User: An aspartate sits beside a cluster of leucines on my target, an LRRCT domain-containing protein from Neoptera. How does this 63-residue minibinder meet that surface?

Target: MAYVGTQLTDNHIHNIEKDALHDLISLERLDLSHNALTAVQKRAFKGAPALRSLQLDNNQITCLDEGSVKGLTELEILTLNNNNITTLPRDMFAGMSRLRALRLSENPFACDCHLSWLARYLKNASRLAPYTRCHSPGQLKGQNVADLHEQEFKCSGK

Starting binder: MKYTEEERKKVITHLKLAAALAQSPKHKKQFAKALKEVKSDNATDKQIEDAKKLLHKLMGINL

A model of the two together, with the target as the first chain:
């Protein structure tokens, strides 16, 4: 089978320009783990809709734009573990019906009302992202997101 | 030429990706130059091999 992916680990990549991956329609695997990304902007992967595997683990990501992974309907593997992510856009993984591995561990997730959708999502796909734990608030620290009820995800002072 | 069209297409794809993601303007230029050469219908075996070496040396890509 033709090789249609690449490994770009340890390349000190700190930015992916909007539309940088245009004209990579056959790209199925992209490994950007162990770089220096701090954010993932909208349209970062537009132009590579055939991606089946996207590895972003072991970066410094704090923020992912709502449109950052939009249209990646063929994804089977997505890794975001070992970053600085506190929250994720609502329903970020909607449309990823082929997703079979989702790594979210080792992020300082703030389990407030903005992240309750993730608890609902992982209850329906509990094998998908094991070890996804809350870092805050204190009463939820260390708990597996998939084991929590949506009602426990409250916004500040509540 | 010793390389298949499939191998040339793989090199082209990786050069496009490297040029897009390299953080050094110098490295971006090197990849763009190699890309121009490899995209030519007259690409030589040496040009294909040099491109593979460049991808490995600057980005750790093994082809």
């Amino acid at each position: 089978m033709a090789y249609v992916g690449t490994q770009l680990t340890d390349n000190h990549i700190h930015n992916i320009e909007k539309d940088a991956l245009h004209d990579l329609i056959s790209l199925e695997r992209l490994d950007l783990s162990h770089n220096a990304l701090t954010a993932v902007q909208k349209r970062a992967f537009k132009g590579a809709p055939a991606l089946r595997s996207l590895q972003l683990d072991n970066n410094q990501i704090t923020c992912l734009d709502e449109g950052s992974v939009k249209g990646l309907t063929e994804l089977e593997i997505l890794t975001l573990n070992n970053n600085n992510i506190t929250t994720l856009p609502r329903d970020m993984f909607a449309g990823m019906s082929r997703l079979r591995a989702l790594r979210l561990s080792e992020n300082p997730f703030a389990c407030d009302c903005h992240l309750s959708w993730l608890a609902r999502y992982l209850k329906n796909a509990s094998r998908l992202a094991p070890y996804t734990r809350c870092h805050s608030p204190g009463q939820l620290k260390g708990q597996n997101v998939a084991d929590l009820h949506e009602q426990e995800f409250k916004c500040s002072g509540k | 030429m010793k390389y298949t069209e499939e191998e040339r297409k793989k090199v082209i794809t990786h050069l496009k990706l490297a040029a897009a993601l390299a953080q050094s303007p110098k490295h971006k230029k090197q990849f763009a130059k190699a890309l121009k050469e490899v995209k030519s219908d007259n690409a030589t075996d040496k040009q294909i091999e040099d491109a593979k070496k460049l991808l490995h040396k600057l980005m750790g890509i093994n082809l």

Reply: Mainly through its first helix, with further contacts near its C-terminus. All structures and outcomes here are computed, not measured. Edits are always to the binder, and each mutant is compared with the reference, the best design so far.

User: Glu6, in the first helix, rests against target Ala2. True or false: glutamine in place of Glu6 would boost affinity.

Reply: False; predicted affinity stays level. Glutamine only grazes target Met1, and the charge here probably matters little.

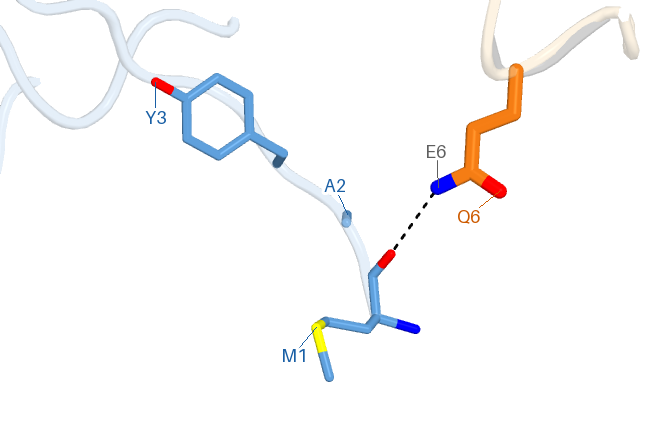
Glutamine in place of Glu6 near target Met1 and Ala2, with the old side chain gray, the new orange and target residues blue. The close-ups each come from a single predicted structure, whose polar contacts are dashed; the description keeps to bonds found in a majority of the models.

User: Binder His14 hydrogen-bonds to target Gly5 and Thr6; binder Leu17 touches target Thr6, Leu8, Leu24 and Leu30; binder Leu21 meets target Ile16 and Leu21. Would you expect methionine, serine and tryptophan in their respective places to help?

Reply: No, they should greatly hinder predicted engagement. No reliable pose emerges. Disrupted hydrophobic packing is plausible, but no single edit can be blamed.

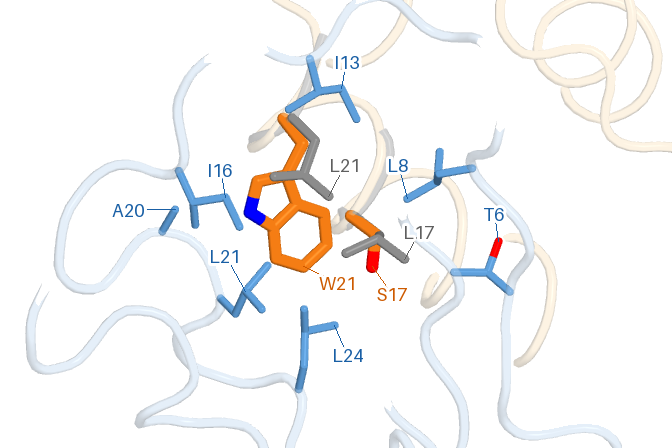
Tryptophan in place of Leu21 and serine in place of Leu17, overlaid on the reference pose near target Ile16 and Leu24.

User: Binder Ala20 touches target Ala20, and binder Ile61, like Leu17, touches target Leu8. Will binding be less tight with glycine in place of Leu17 and leucine in place of both Ala20 and Ile61?

Reply: Yes, far less tight in the prediction, with no dependable pose. Glycine may destabilize the helix, or leucine may crowd position 20.

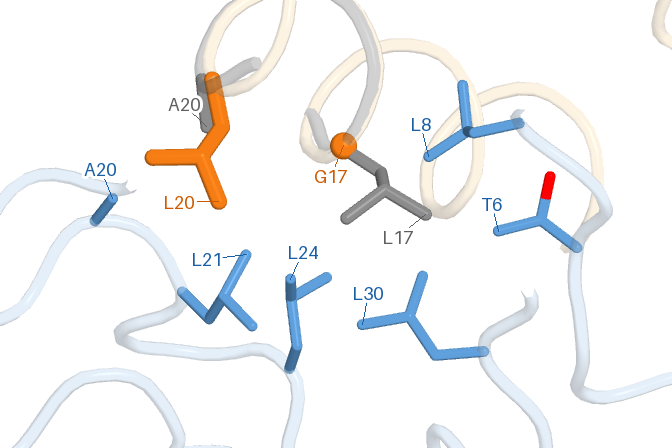
Glycine in place of Leu17 and leucine in place of Ala20, overlaid on the reference pose near target Ala20 and Leu24.

User: Binder Lys16 forms a salt bridge with target Asp23 and touches target Leu24; binder Leu63 has no steady partner. Arginine in place of Lys16, leucine in place of Ala20 and valine in place of Leu63: keep or toss?

Reply: Toss; modelled binding worsens and the pose is uncertain. Crowding at position 20 is again possible, though never tested alone.

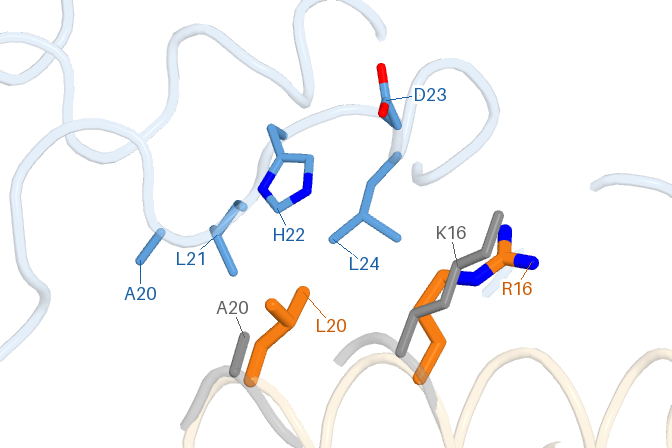
Arginine in place of Lys16 and leucine in place of Ala20, near target Ala20 and Asp23.

User: Does leucine in place of His14, which bonds to target Thr6 and the Gly5 backbone, sacrifice binding strength?

Reply: No, predicted strength is preserved. Leucine lies against target Val4 and Thr6, perhaps offsetting the lost hydrogen bonds.

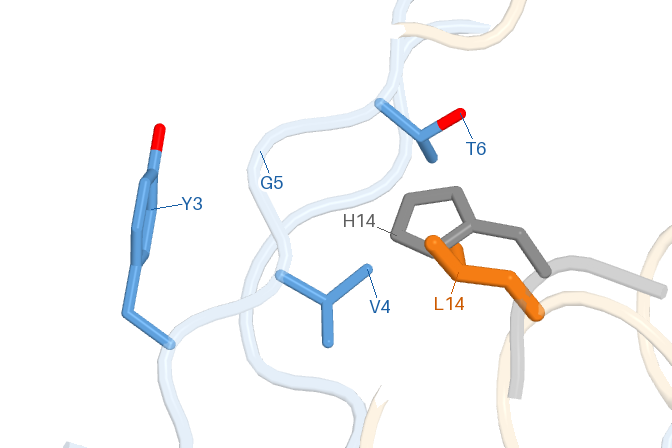
Leucine in place of His14, near target Val4 and Thr6.

User: Binder Gln23, in a loop, touches target Ile13 and hydrogen-bonds to target His14; binder Leu58 grazes target Asn11. True or false: serine in place of Gln23, threonine in place of Leu58 and valine in place of Leu21 would boost affinity.

Reply: False; computed affinity goes down, without a trustworthy pose. The shorter side chains may not reach their partners.

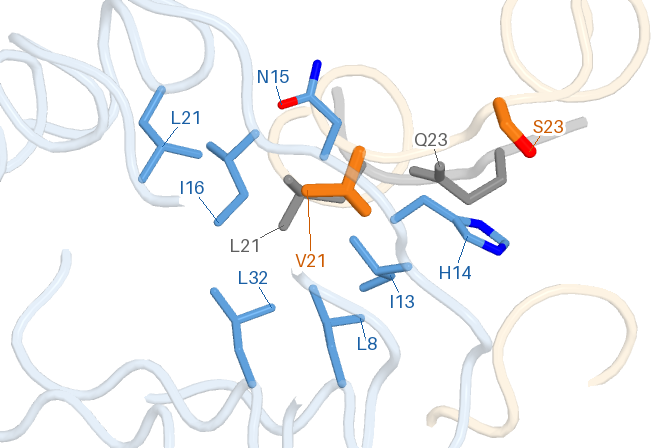
Valine in place of Leu21 and serine in place of Gln23, near target His14 and Ile16.

User: Would you expect glutamate in place of Gln23, the partner of target His14, to help?

Reply: No, predicted engagement seems unaffected. Glutamate retains glutamine's packing and hydrogen bonds, probably because it has a similar shape and also accepts such bonds.

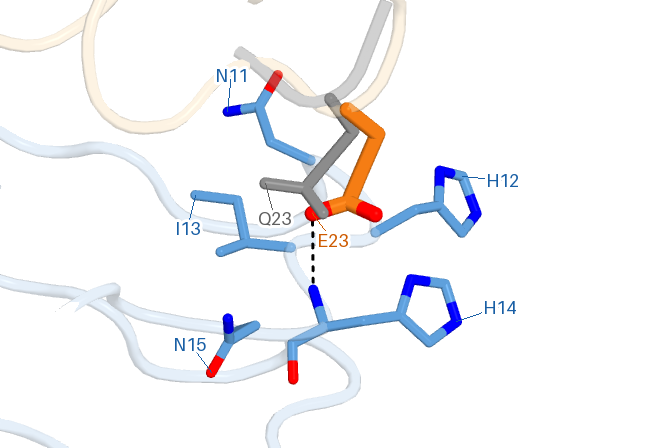
Glutamate in place of Gln23, near target Ile13 and His14.

User: Will the target be bound less tightly with leucine in place of that same Gln23?

Reply: Yes, less tightly, the prediction says. The pose is uncertain, but leucine's side chain cannot hydrogen-bond, which suggests the bonds to target His14 matter.

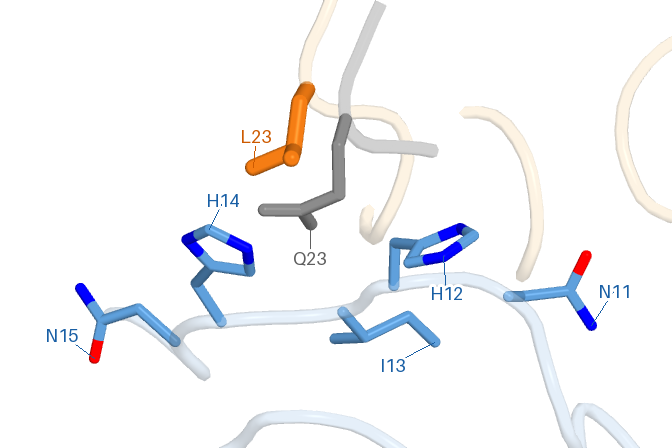
Leucine in place of Gln23, near target Ile13 and His14.

User: Binder Lys10 touches target Tyr3, binder Leu17 faces the leucine cluster, and binder Gly60 has no steady contact. Arginine in place of Lys10, valine in place of Leu17 and lysine in place of Gly60: keep or toss?

Reply: Keep; predicted binding improves, and this mutant replaces the starting design as the reference. Arginine has no steady partner, valine touches target Leu24 and Leu27, and lysine hydrogen-bonds to the backbone of target Asp10. Binder Gln23 also gains a bond to the backbone of target Asn15. Better fit or the added bonds could explain it, but the edits come together.

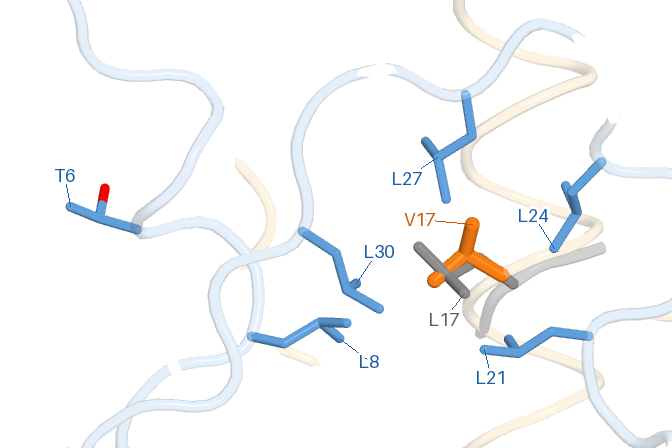
Valine in place of Leu17, near target Leu24 and Leu27.

User: In this reference, binder His14 only brushes target Val4. Does asparagine in place of His14 sacrifice strength?

Reply: No, predicted strength improves, making this the new reference. Asparagine hydrogen-bonds to target Thr6 and the Gly5 backbone, although the bond to target Asn15 disappears. The compact amide seems to suit this strand.

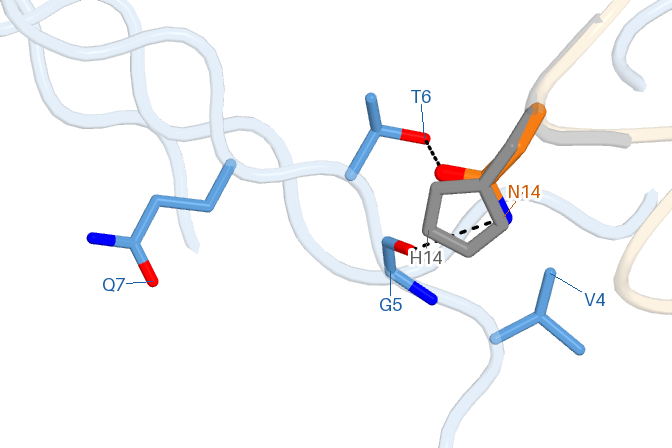
Asparagine in place of His14, near target Gly5 and Thr6.

User: Binder Val17 now touches target Thr6, Leu24 and Leu27. True or false: leucine in place of Val17 would boost affinity.

Reply: False; predicted affinity goes down. Leucine keeps those partners, but binder Thr13 loses target Leu27 and binder Leu21 loses target Leu8. The extra bulk may hold the helix away.

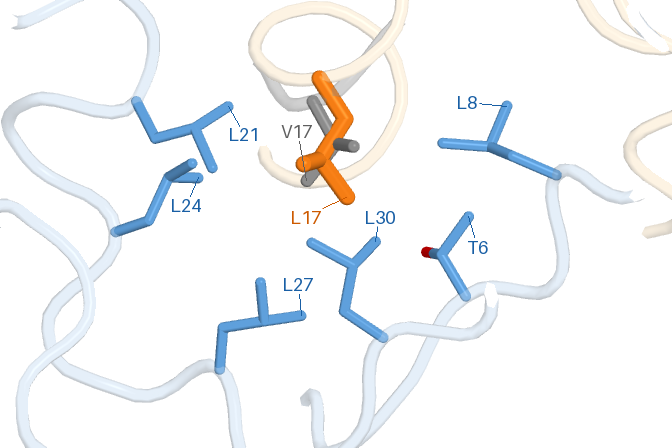
Leucine in place of Val17, near target Thr6, Leu24 and Leu27.

User: Would you expect alanine in place of that same Val17 to help?

Reply: No, modelled engagement seems unaffected. Alanine touches only target Thr6, but binder Lys16 adds packing against target Asp23 and the bond to target Asn15 returns, possibly compensating.

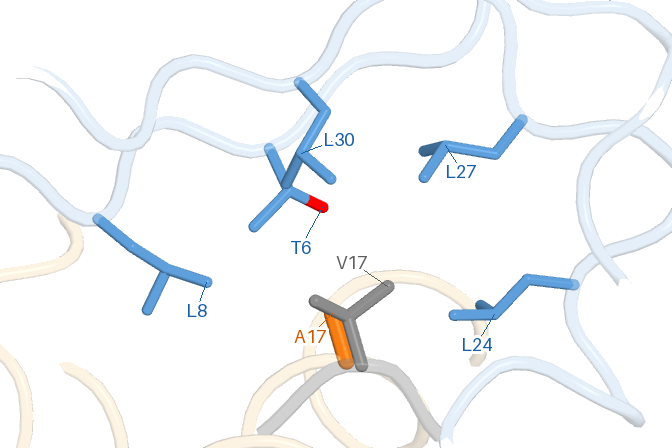
Alanine in place of Val17, near target Thr6 and Leu24.

User: Binder Arg10 has no steady partner, while Val17 and Gln23 meet the target's leucines and His14, respectively. Will binding be less tight with valine in place of Arg10, histidine in place of Val17 and tyrosine in place of Gln23?

Reply: Yes, it is predicted to be far less tight, with no reliable pose. Either ring might fit poorly; their effects cannot be separated.

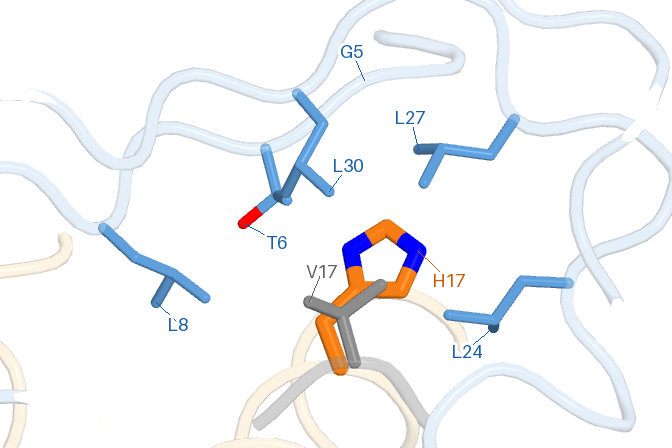
Histidine in place of Val17, near target Thr6, Leu24 and Leu27.

User: Binder Lys26, in the second helix, has no lasting target contact. Glutamate in place of Lys26: keep or toss?

Reply: Either; predicted binding is unaffected, and the reference stands. Glutamate also finds no partner, probably being too distant.

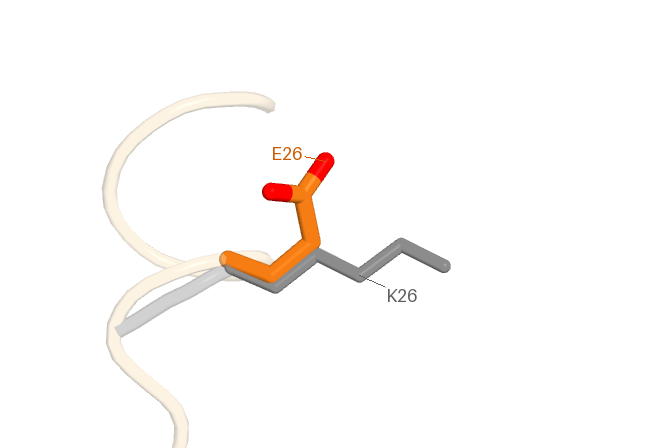
Glutamate in place of Lys26, with no target residue close enough to draw.

User: Does lysine in place of Asn42, a loop residue without steady target contact, sacrifice strength?

Reply: No, computed strength is preserved. Binder Val17 loses touch with target Leu27, but lysine stays off the interface, which likely explains the tolerance.

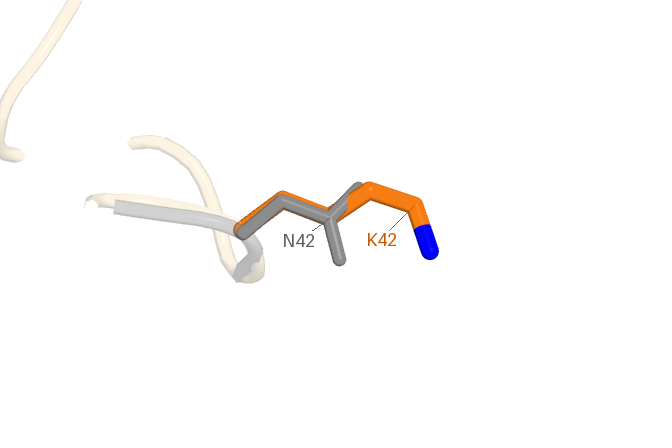
Lysine in place of Asn42, with no target residue close enough to draw.

User: Binder Asn14 bonds to the target strand, binder Val17 meets the leucines, and binder Lys60 bonds to target Asp10. True or false: histidine, leucine and glycine in their respective places would boost affinity.

Reply: False; predicted affinity falls steeply. The bonds to the target Gly5 and Asp10 backbones vanish. The new leucine reaches more of the cluster, yet binder Leu21 loses target Leu8 and Leu21, suggesting that one residue's gain costs its neighbours.

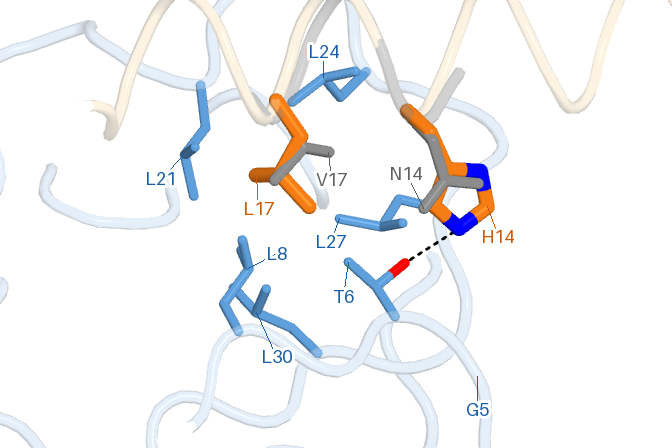
Leucine in place of Val17 and histidine in place of Asn14, near target Gly5, Thr6 and Leu24.

User: Binder Lys16 pairs with target Asp23, and binder Gln23 with target His14. Would you expect histidine in place of Lys16, leucine in place of Val17 and lysine in place of Gln23 to help?

Reply: No, they should severely hinder predicted engagement. Histidine bonds to the backbone of target His22, but the salt bridge is gone, and lysine only skims target His12 and His14. These losses probably add to leucine's cost.

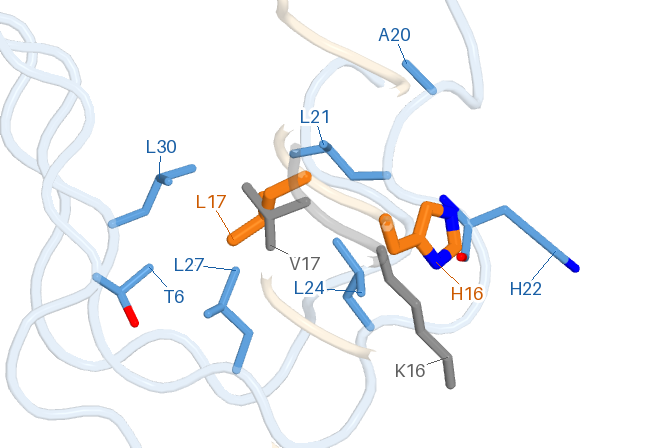
Leucine in place of Val17 and histidine in place of Lys16, near target His22, Leu24 and Leu27.

User: Which design comes out best?

Reply: The one with arginine in place of Lys10, asparagine in place of His14, valine in place of Leu17 and lysine in place of Gly60. Its interface is confidently modelled, and its predicted binding is far better than the starting design's.

Final binder: MKYTEEERKRVITNLKVAAALAQSPKHKKQFAKALKEVKSDNATDKQIEDAKKLLHKLMKINL

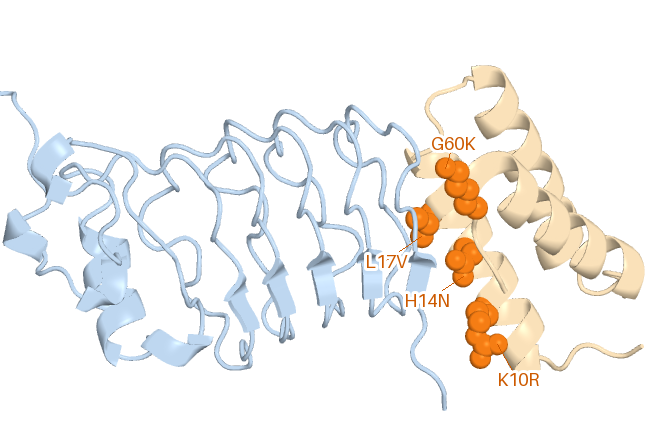
The final complex, with the target pale blue, the binder pale orange and side chains that differ from the start as orange spheres.

User: What does this target want from a binder?

Reply: The predictions favor a close-fitting hydrophobic centre flanked by polar contacts. Binder position 17 suits a small nonpolar side chain, valine or alanine, over leucine. Asparagine at 14 bonds to the target strand, and glutamine or glutamate at 23 bonds to target His14.

The favored design also has binder Ala20 and Leu21 against the hydrophobic patch, Lys16 paired with target Asp23, and a tail whose Met59 and Ile61 touch target Leu8 while its Lys60 reaches the backbone of target Asp10. None of these is tested alone.

Binder positions 6, 26 and 42 tolerate the edits tried. The predictions argue against bulk at 17, against losing the hydrogen bonds at 23 and, less certainly, against enlarging position 20 or giving up the salt bridge.